# A nanobody interface on an anti-sigma factor antagonist

A glycine flanked by leucines forms a turn between two helices in the anti-sigma factor antagonist from Flammeovirgaceae. With no side chain of its own, it leaves the backbone accessible amid bulky hydrophobic neighbors. This protein, possibly one domain of a longer chain, was the target for a nanobody of 125 residues. All structures and binding outcomes described here were computed, and none was measured.

Target sequence: MSKVEVIQCDEGEFHVIKINGEVDAASSLEIDEVLEQVSKLFRNILVDCTGLTYISSAGIGVFTSRIDEWEEKGTSLVFFGMASNVETVFRILGLDQLLSIVTTIDEAKDLINGLQENS

Starting nanobody: QVQLVESGGGSVQAGGSLRLSCAASGTTSGILTLGWFRQAPGKEREGVAALIRRDGRTYYADSVKGRFTVSLDNAKNTVYLQMNSLKPEDTALYYCAALVRVRGSSGRFKWEVYWGQGTQVTVSA

Structure prediction before any mutation:
């Protein structure tokens, strides 16, 4: 059984990716494949981390390698629901300065909607 | 490319102090954050402390606040972790990590995380 489960759904204009379990070197390949596909298809992406229990350096890399792509394409991608251990990894690495990380799905939607109000 | 080399690990009795160093080399101009992680046997790697190179802001895990201090020598591209009032629970392999903006093969910039090989810290009761 895979260490990770990725569930996708649409909520209005938002595409939601839910990551359940542990993201390590092997399971990160599944995340990378999903991110490649959704980055081509969607402009408003929410990453639901409420089931994410662990993320390795390889797992973080599948996100960091795409930051400049998302910025160039105008893709809005927001993480929510991180457990404190996962959030600390992102903060220690300084990724909270490059990625949008909030607590709840409503905050994530508000963040993206706020960006659209100013355009 | 960025290479990170840790040093300063060792054995010390509880209550003691150690200072870890992490020398960064290579294309270091793109480093945004330098930080410290640790991993105890049988446990997952956890964040300990970090320093934002641009402005010197620091972050500490709750378990080390008030006991550990991170600092940077920009001229030497070396980050330090001063560890005071050490406890047996601090026993771990300590890793340096860097968040770096690098130029990819397409000419675009990307963000990568680089890790050192680790230095062992052992705190005996």

Residues were numbered sequentially along each chain, without an antibody numbering scheme, making the target's glycine G94. Every change was made in the nanobody, and each mutant was compared with the template, the best design up to that point. The starting design could not be placed reliably on the target.

## The CDR loops and the target's helices

L32I, in CDR1, was predicted to weaken binding. It moved the branch of the side chain closer to the backbone, but neither version had a dependable binding orientation, so contacts offered no explanation. Leucine was retained.

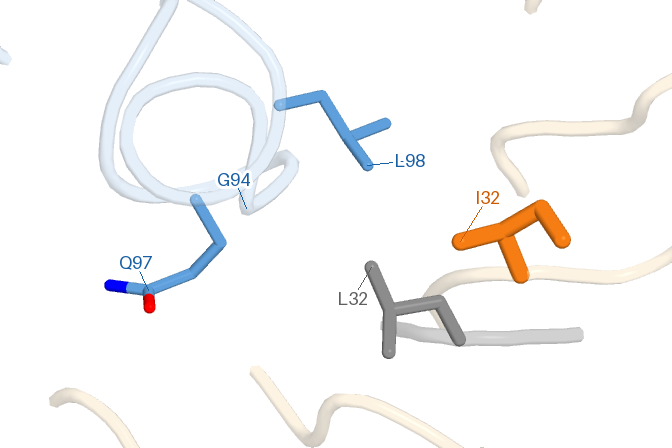
L32I near the target's G94, Q97 and L98, with the old side chain gray, the new one orange and target residues blue. Only one of the repeated predictions is pictured each time, with dashes for its possible hydrogen bonds; some don't hold up in repeat predictions, and the text doesn't count them.

V100A, in CDR3, gave a predicted gain and became the template. The nanobody now had a defined position on the target, although A100 made no consistent contact with it. The benefit may have been indirect, with the smaller side chain letting the loop settle differently.

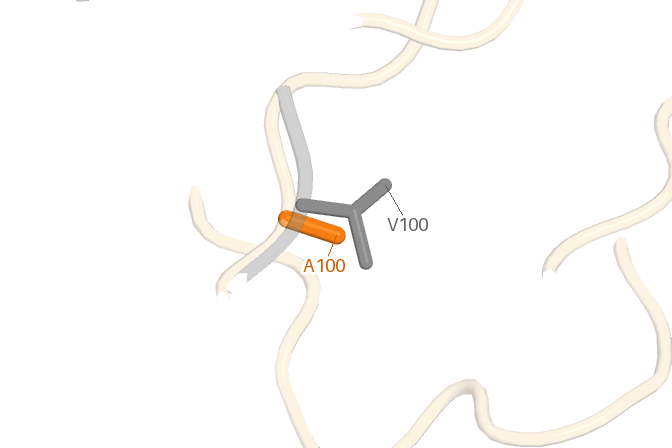
V100A, with no target residue close enough to be drawn.

R108Y, also in CDR3, was computed to be unfavorable and was discarded. Arginine had formed a salt bridge with the target's E72, whereas the uncharged tyrosine found no lasting partner. The nanobody's T33 and L99 also lost contact with target G94, suggesting that the charge pair helped seat other parts of the interface.

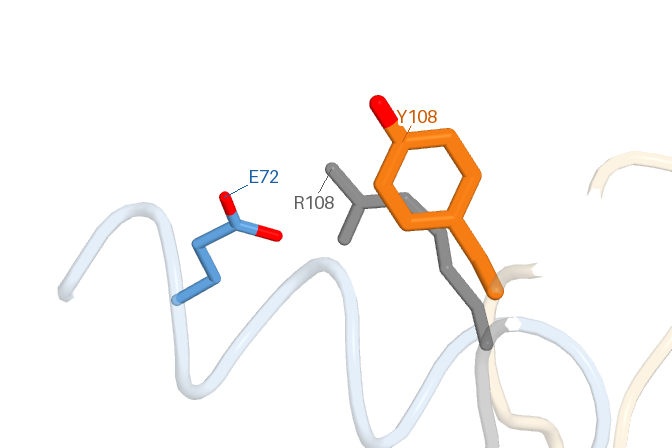
R108Y beside the target's E72.

The mutant T33N+R57H+R101K was predicted to bind more tightly, and all three changes were carried forward. In CDR1, T33 had hydrogen-bonded to the backbone of target L93. N33 kept that bond, reached the backbone of I92 as well, and still lay against L93 and G94. In CDR2, H57 gave up the arginine's glancing contact with target Q97, while in CDR3, K101 preserved a salt bridge to target D68.

Elsewhere, the nanobody's I52 came to rest on Q97, its W111 lost a backbone hydrogen bond to target T64, and its V113 left L93. The asparagine amide seemed well suited to an exposed backbone, but no single change could be credited.

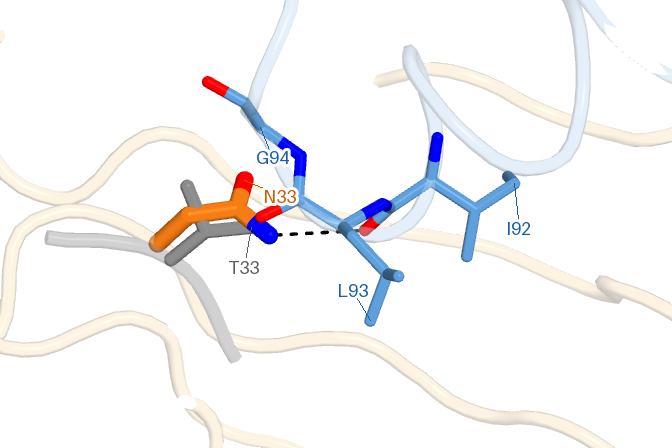
T33N beside the target's I92, L93 and G94.

## The hydrophobic surface around the target's G94

L99Y, in CDR3, produced a large predicted loss and was dropped. Leucine had nestled against the target's L93, G94, L95 and L98, but with tyrosine the complex had no reliable arrangement. A rigid ring with a polar tip probably fitted this nonpolar surface poorly.

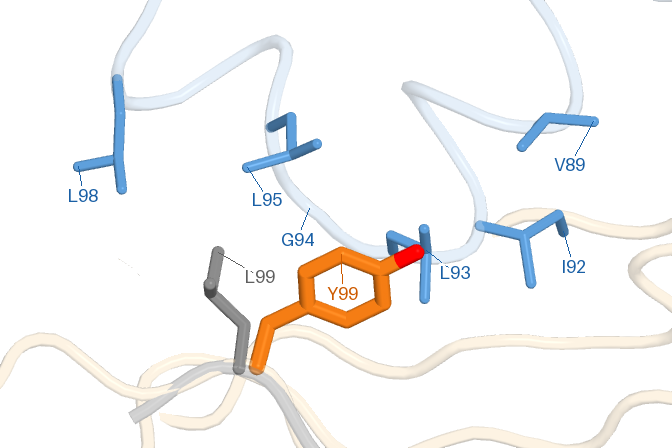
L99Y laid onto the template's pose, with the target's V89, I92, L93, G94, L95 and L98.

A50K+L99A was predicted to be strongly deleterious, and the template stood. A50, in CDR2, had rested on target I92, and the mutant could no longer be positioned with confidence. Lysine brought bulk and charge to a hydrophobic contact, while alanine removed most of the side chain that had met the target's leucines. Either could have been responsible.

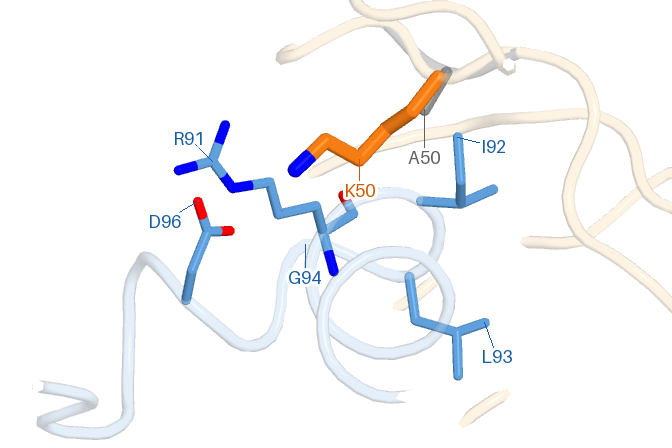
A50K laid onto the template's pose, with the target's R91, I92, L93, G94 and D96.

With A50E alone, the nanobody was predicted to bind much more weakly, so alanine stayed. Its contact with target I92 gave way to an uncertain orientation. Together with the lysine mutant, this suggested little room for a long, charged side chain of either sign.

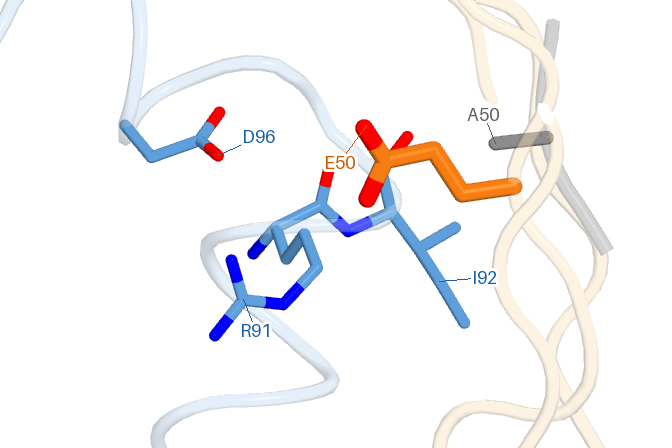
A50E near the target's R91, I92 and D96.

G35D+W111S was computed to be highly unfavorable and was set aside. G35, in CDR1, had only grazed target I92, whereas W111, in CDR3, had lain against target I67 and L98. No well-defined complex remained. Placing a carboxylate near isoleucine and removing a broad aromatic surface were both plausible causes.

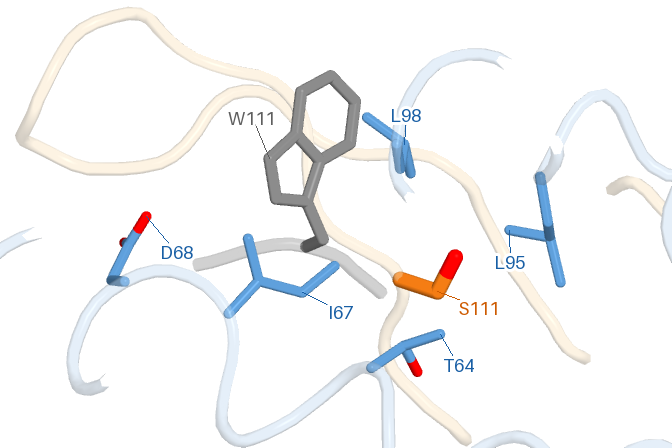
W111S with the target's T64, I67, D68, L95 and L98.

N33V was predicted to weaken binding sharply, leaving asparagine in the template. The valine mutant had no dependable placement, and its side chain could not reproduce the hydrogen bonds to the backbone of target I92 and L93. Because the similarly shaped threonine had supported both a hydrogen bond and a defined complex, polarity appeared to matter here.

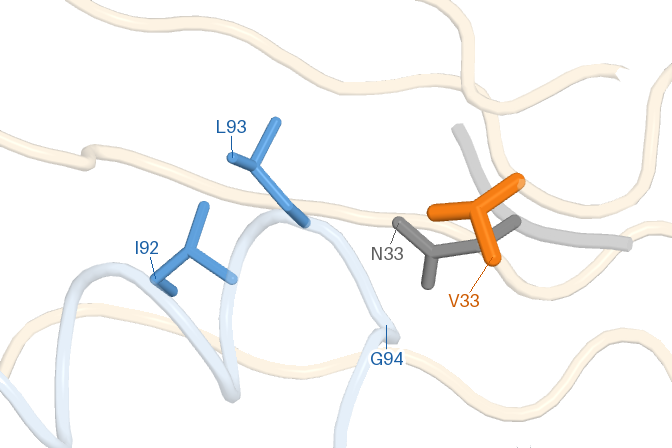
N33V beside the target's I92, L93 and G94.

A large predicted loss followed G35L+Y59G, which was not kept. Y59, in CDR2, had leaned on target R91, and the mutant's orientation became uncertain. Glycine removed the tyrosine ring, while leucine may have crowded target I92 where G35 had just brushed it. The two effects could not be separated.

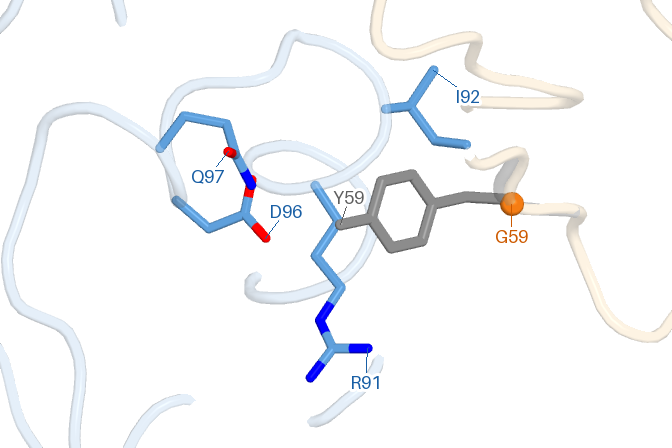
Y59G laid onto the template's pose, with the target's R91, I92, D96 and Q97.

The CDR3 pair L99H+F109Y was predicted to be strongly deleterious and was rejected. It too lacked a reliable position on the target. F109 had made only marginal contact with target D68, so the polar histidine among the target's leucines was the likelier cause. This agreed with the earlier results at position 99, although only tyrosine had been tested alone.

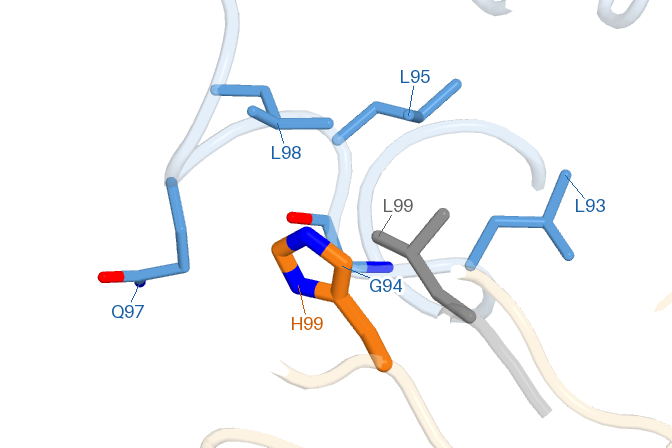
L99H with the target's L93, G94, L95, Q97 and L98.

## The edge of the site at the target's Q97

I52R, in CDR2, was predicted to strengthen binding and entered the template. Arginine lay against target Q97, as isoleucine had, but new hydrogen bonds appeared elsewhere: from N33 to target Q97, from Y59 to target T88, and between the W111 backbone and target D68. A flexible, polar side chain may have suited this edge better and allowed the nanobody to shift.

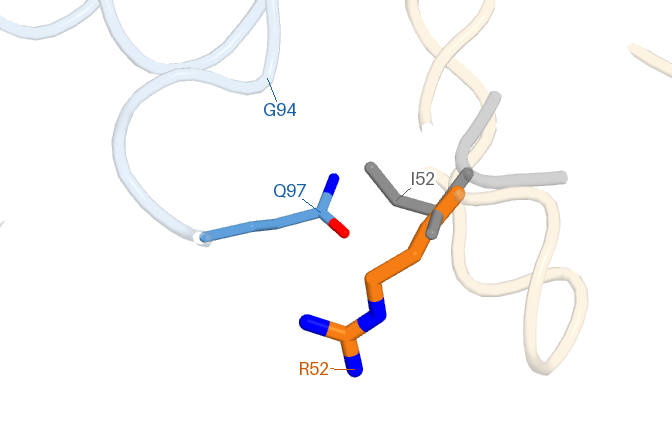
I52R near the target's G94 and Q97.

R52S+F109H was computed to be favorable and became the next template. The small serine replaced arginine's packing contact with a hydrogen bond to target Q97. H109, like phenylalanine, only skimmed target D68, and Y59 lost its hydrogen bond to target T88. The serine bond was an attractive explanation, but the histidine's contribution was not isolated.

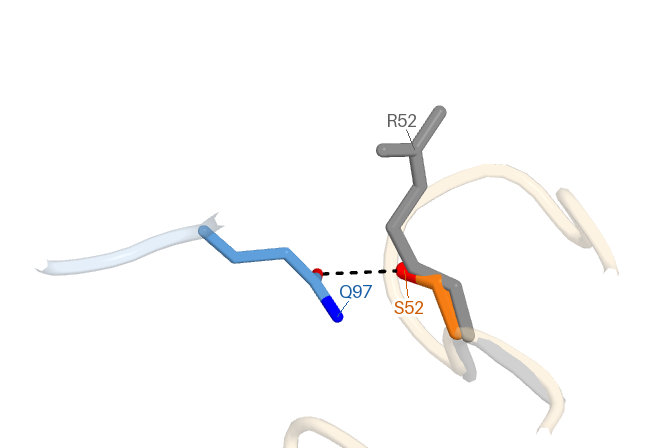
R52S beside the target's Q97.

The mutant N33S+S52I was predicted to bind far more weakly and was not adopted. The shorter S33 made only faint contact with target I92, L93 and G94, losing asparagine's hydrogen bonds to the backbone and to Q97. I52 touched Q97 but could not hydrogen-bond to it. Y59 left target T88 and I92 and formed hydrogen bonds with target D96 and Q97, which apparently did not compensate.

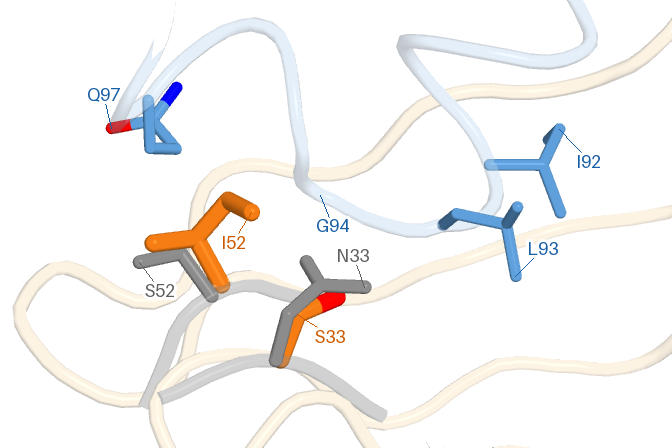
N33S+S52I with the target's I92, L93, G94 and Q97.

S52Y+Y59G brought a large predicted loss, and the template was unchanged. Y52 traded serine's hydrogen bond to target Q97 for one to D96 and lay against G94 and Q97. G59 kept just a trace of contact with target I92, where tyrosine had covered T88, R91 and I92. The nanobody's L32 and N33 also lost their interactions with Q97.

New contacts joined the nanobody's F37 to target V89, K101 to D68, and the W111 backbone to T64. They seemingly did not offset the losses, though neither change could be blamed alone.

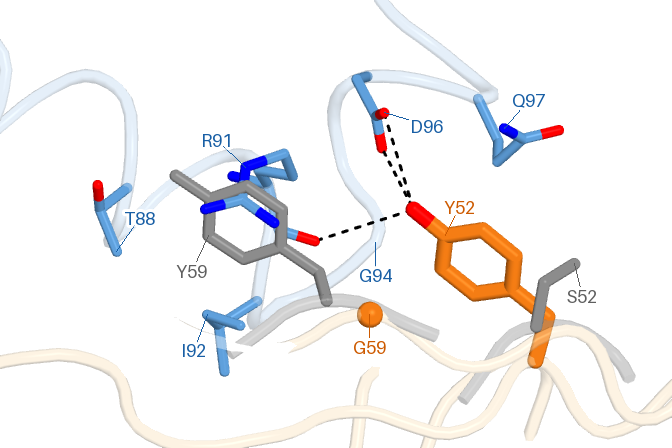
S52Y+Y59G with the target's T88, R91, I92, G94, D96 and Q97.

L32F was predicted to be deleterious, so leucine remained. Both side chains met target Q97 and L98. The nanobody's L99 gained contact with target L93 and its K101 formed a salt bridge with target D68, while Y59 lost contact with target T88. These mixed shifts did not clearly explain the result.

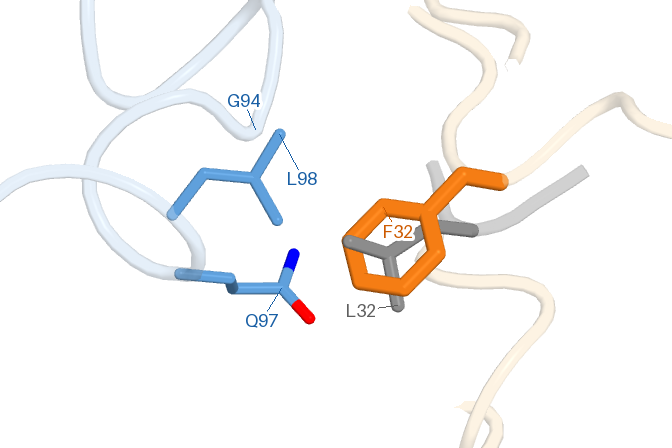
L32F near the target's G94, Q97 and L98.

## The interface as a whole

The best design carried T33N+I52S+R57H+V100A+R101K+F109H. It was predicted to bind far more tightly than the starting nanobody, and its interface was modelled with confidence.

Final nanobody: QVQLVESGGGSVQAGGSLRLSCAASGTTSGILNLGWFRQAPGKEREGVAALSRRDGHTYYADSVKGRFTVSLDNAKNTVYLQMNSLKPEDTALYYCAALAKVRGSSGRHKWEVYWGQGTQVTVSA

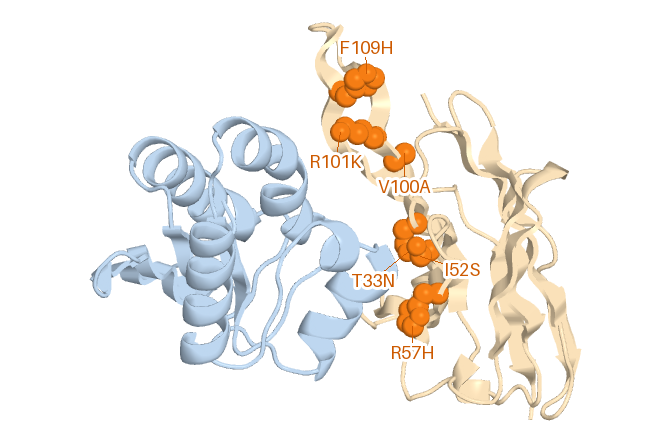
The final complex, with the target pale blue, the nanobody pale orange and side chains that differ from the start as orange spheres.

The predictions favored hydrophobic cover around the target's glycine turn. In the nanobody, this meant leucine at 99 against target G94, L95 and L98, leucine at 32 against Q97 and L98, tryptophan at 111 against I67 and L98, and tyrosine at 59 across T88, R91 and I92. Small residues at 35 and 50 were preferred beside target I92. The nanobody's framework also took part, though it was never varied: F37 met target I92 and L93, W115 met S57 and L93, and E44 hydrogen-bonded to Y54.

The favored polar groups each had a specific partner. Asparagine at 33 bonded to the target's I92 and L93 backbone and to Q97, serine at 52 also engaged Q97, and arginine at 108 paired with target E72. Alanine at 100 was preferred to valine without steadily touching the target.

The predictions argued against charge or bulk at 35 and 50, rings or truncation at 99, a nonpolar residue at 33, isoleucine or phenylalanine at 32, and removal of the charge at 108 or the rings at 59 and 111. The evidence for 35, 59 and 111, and for truncation at 99, came only from combined changes and was correspondingly less certain.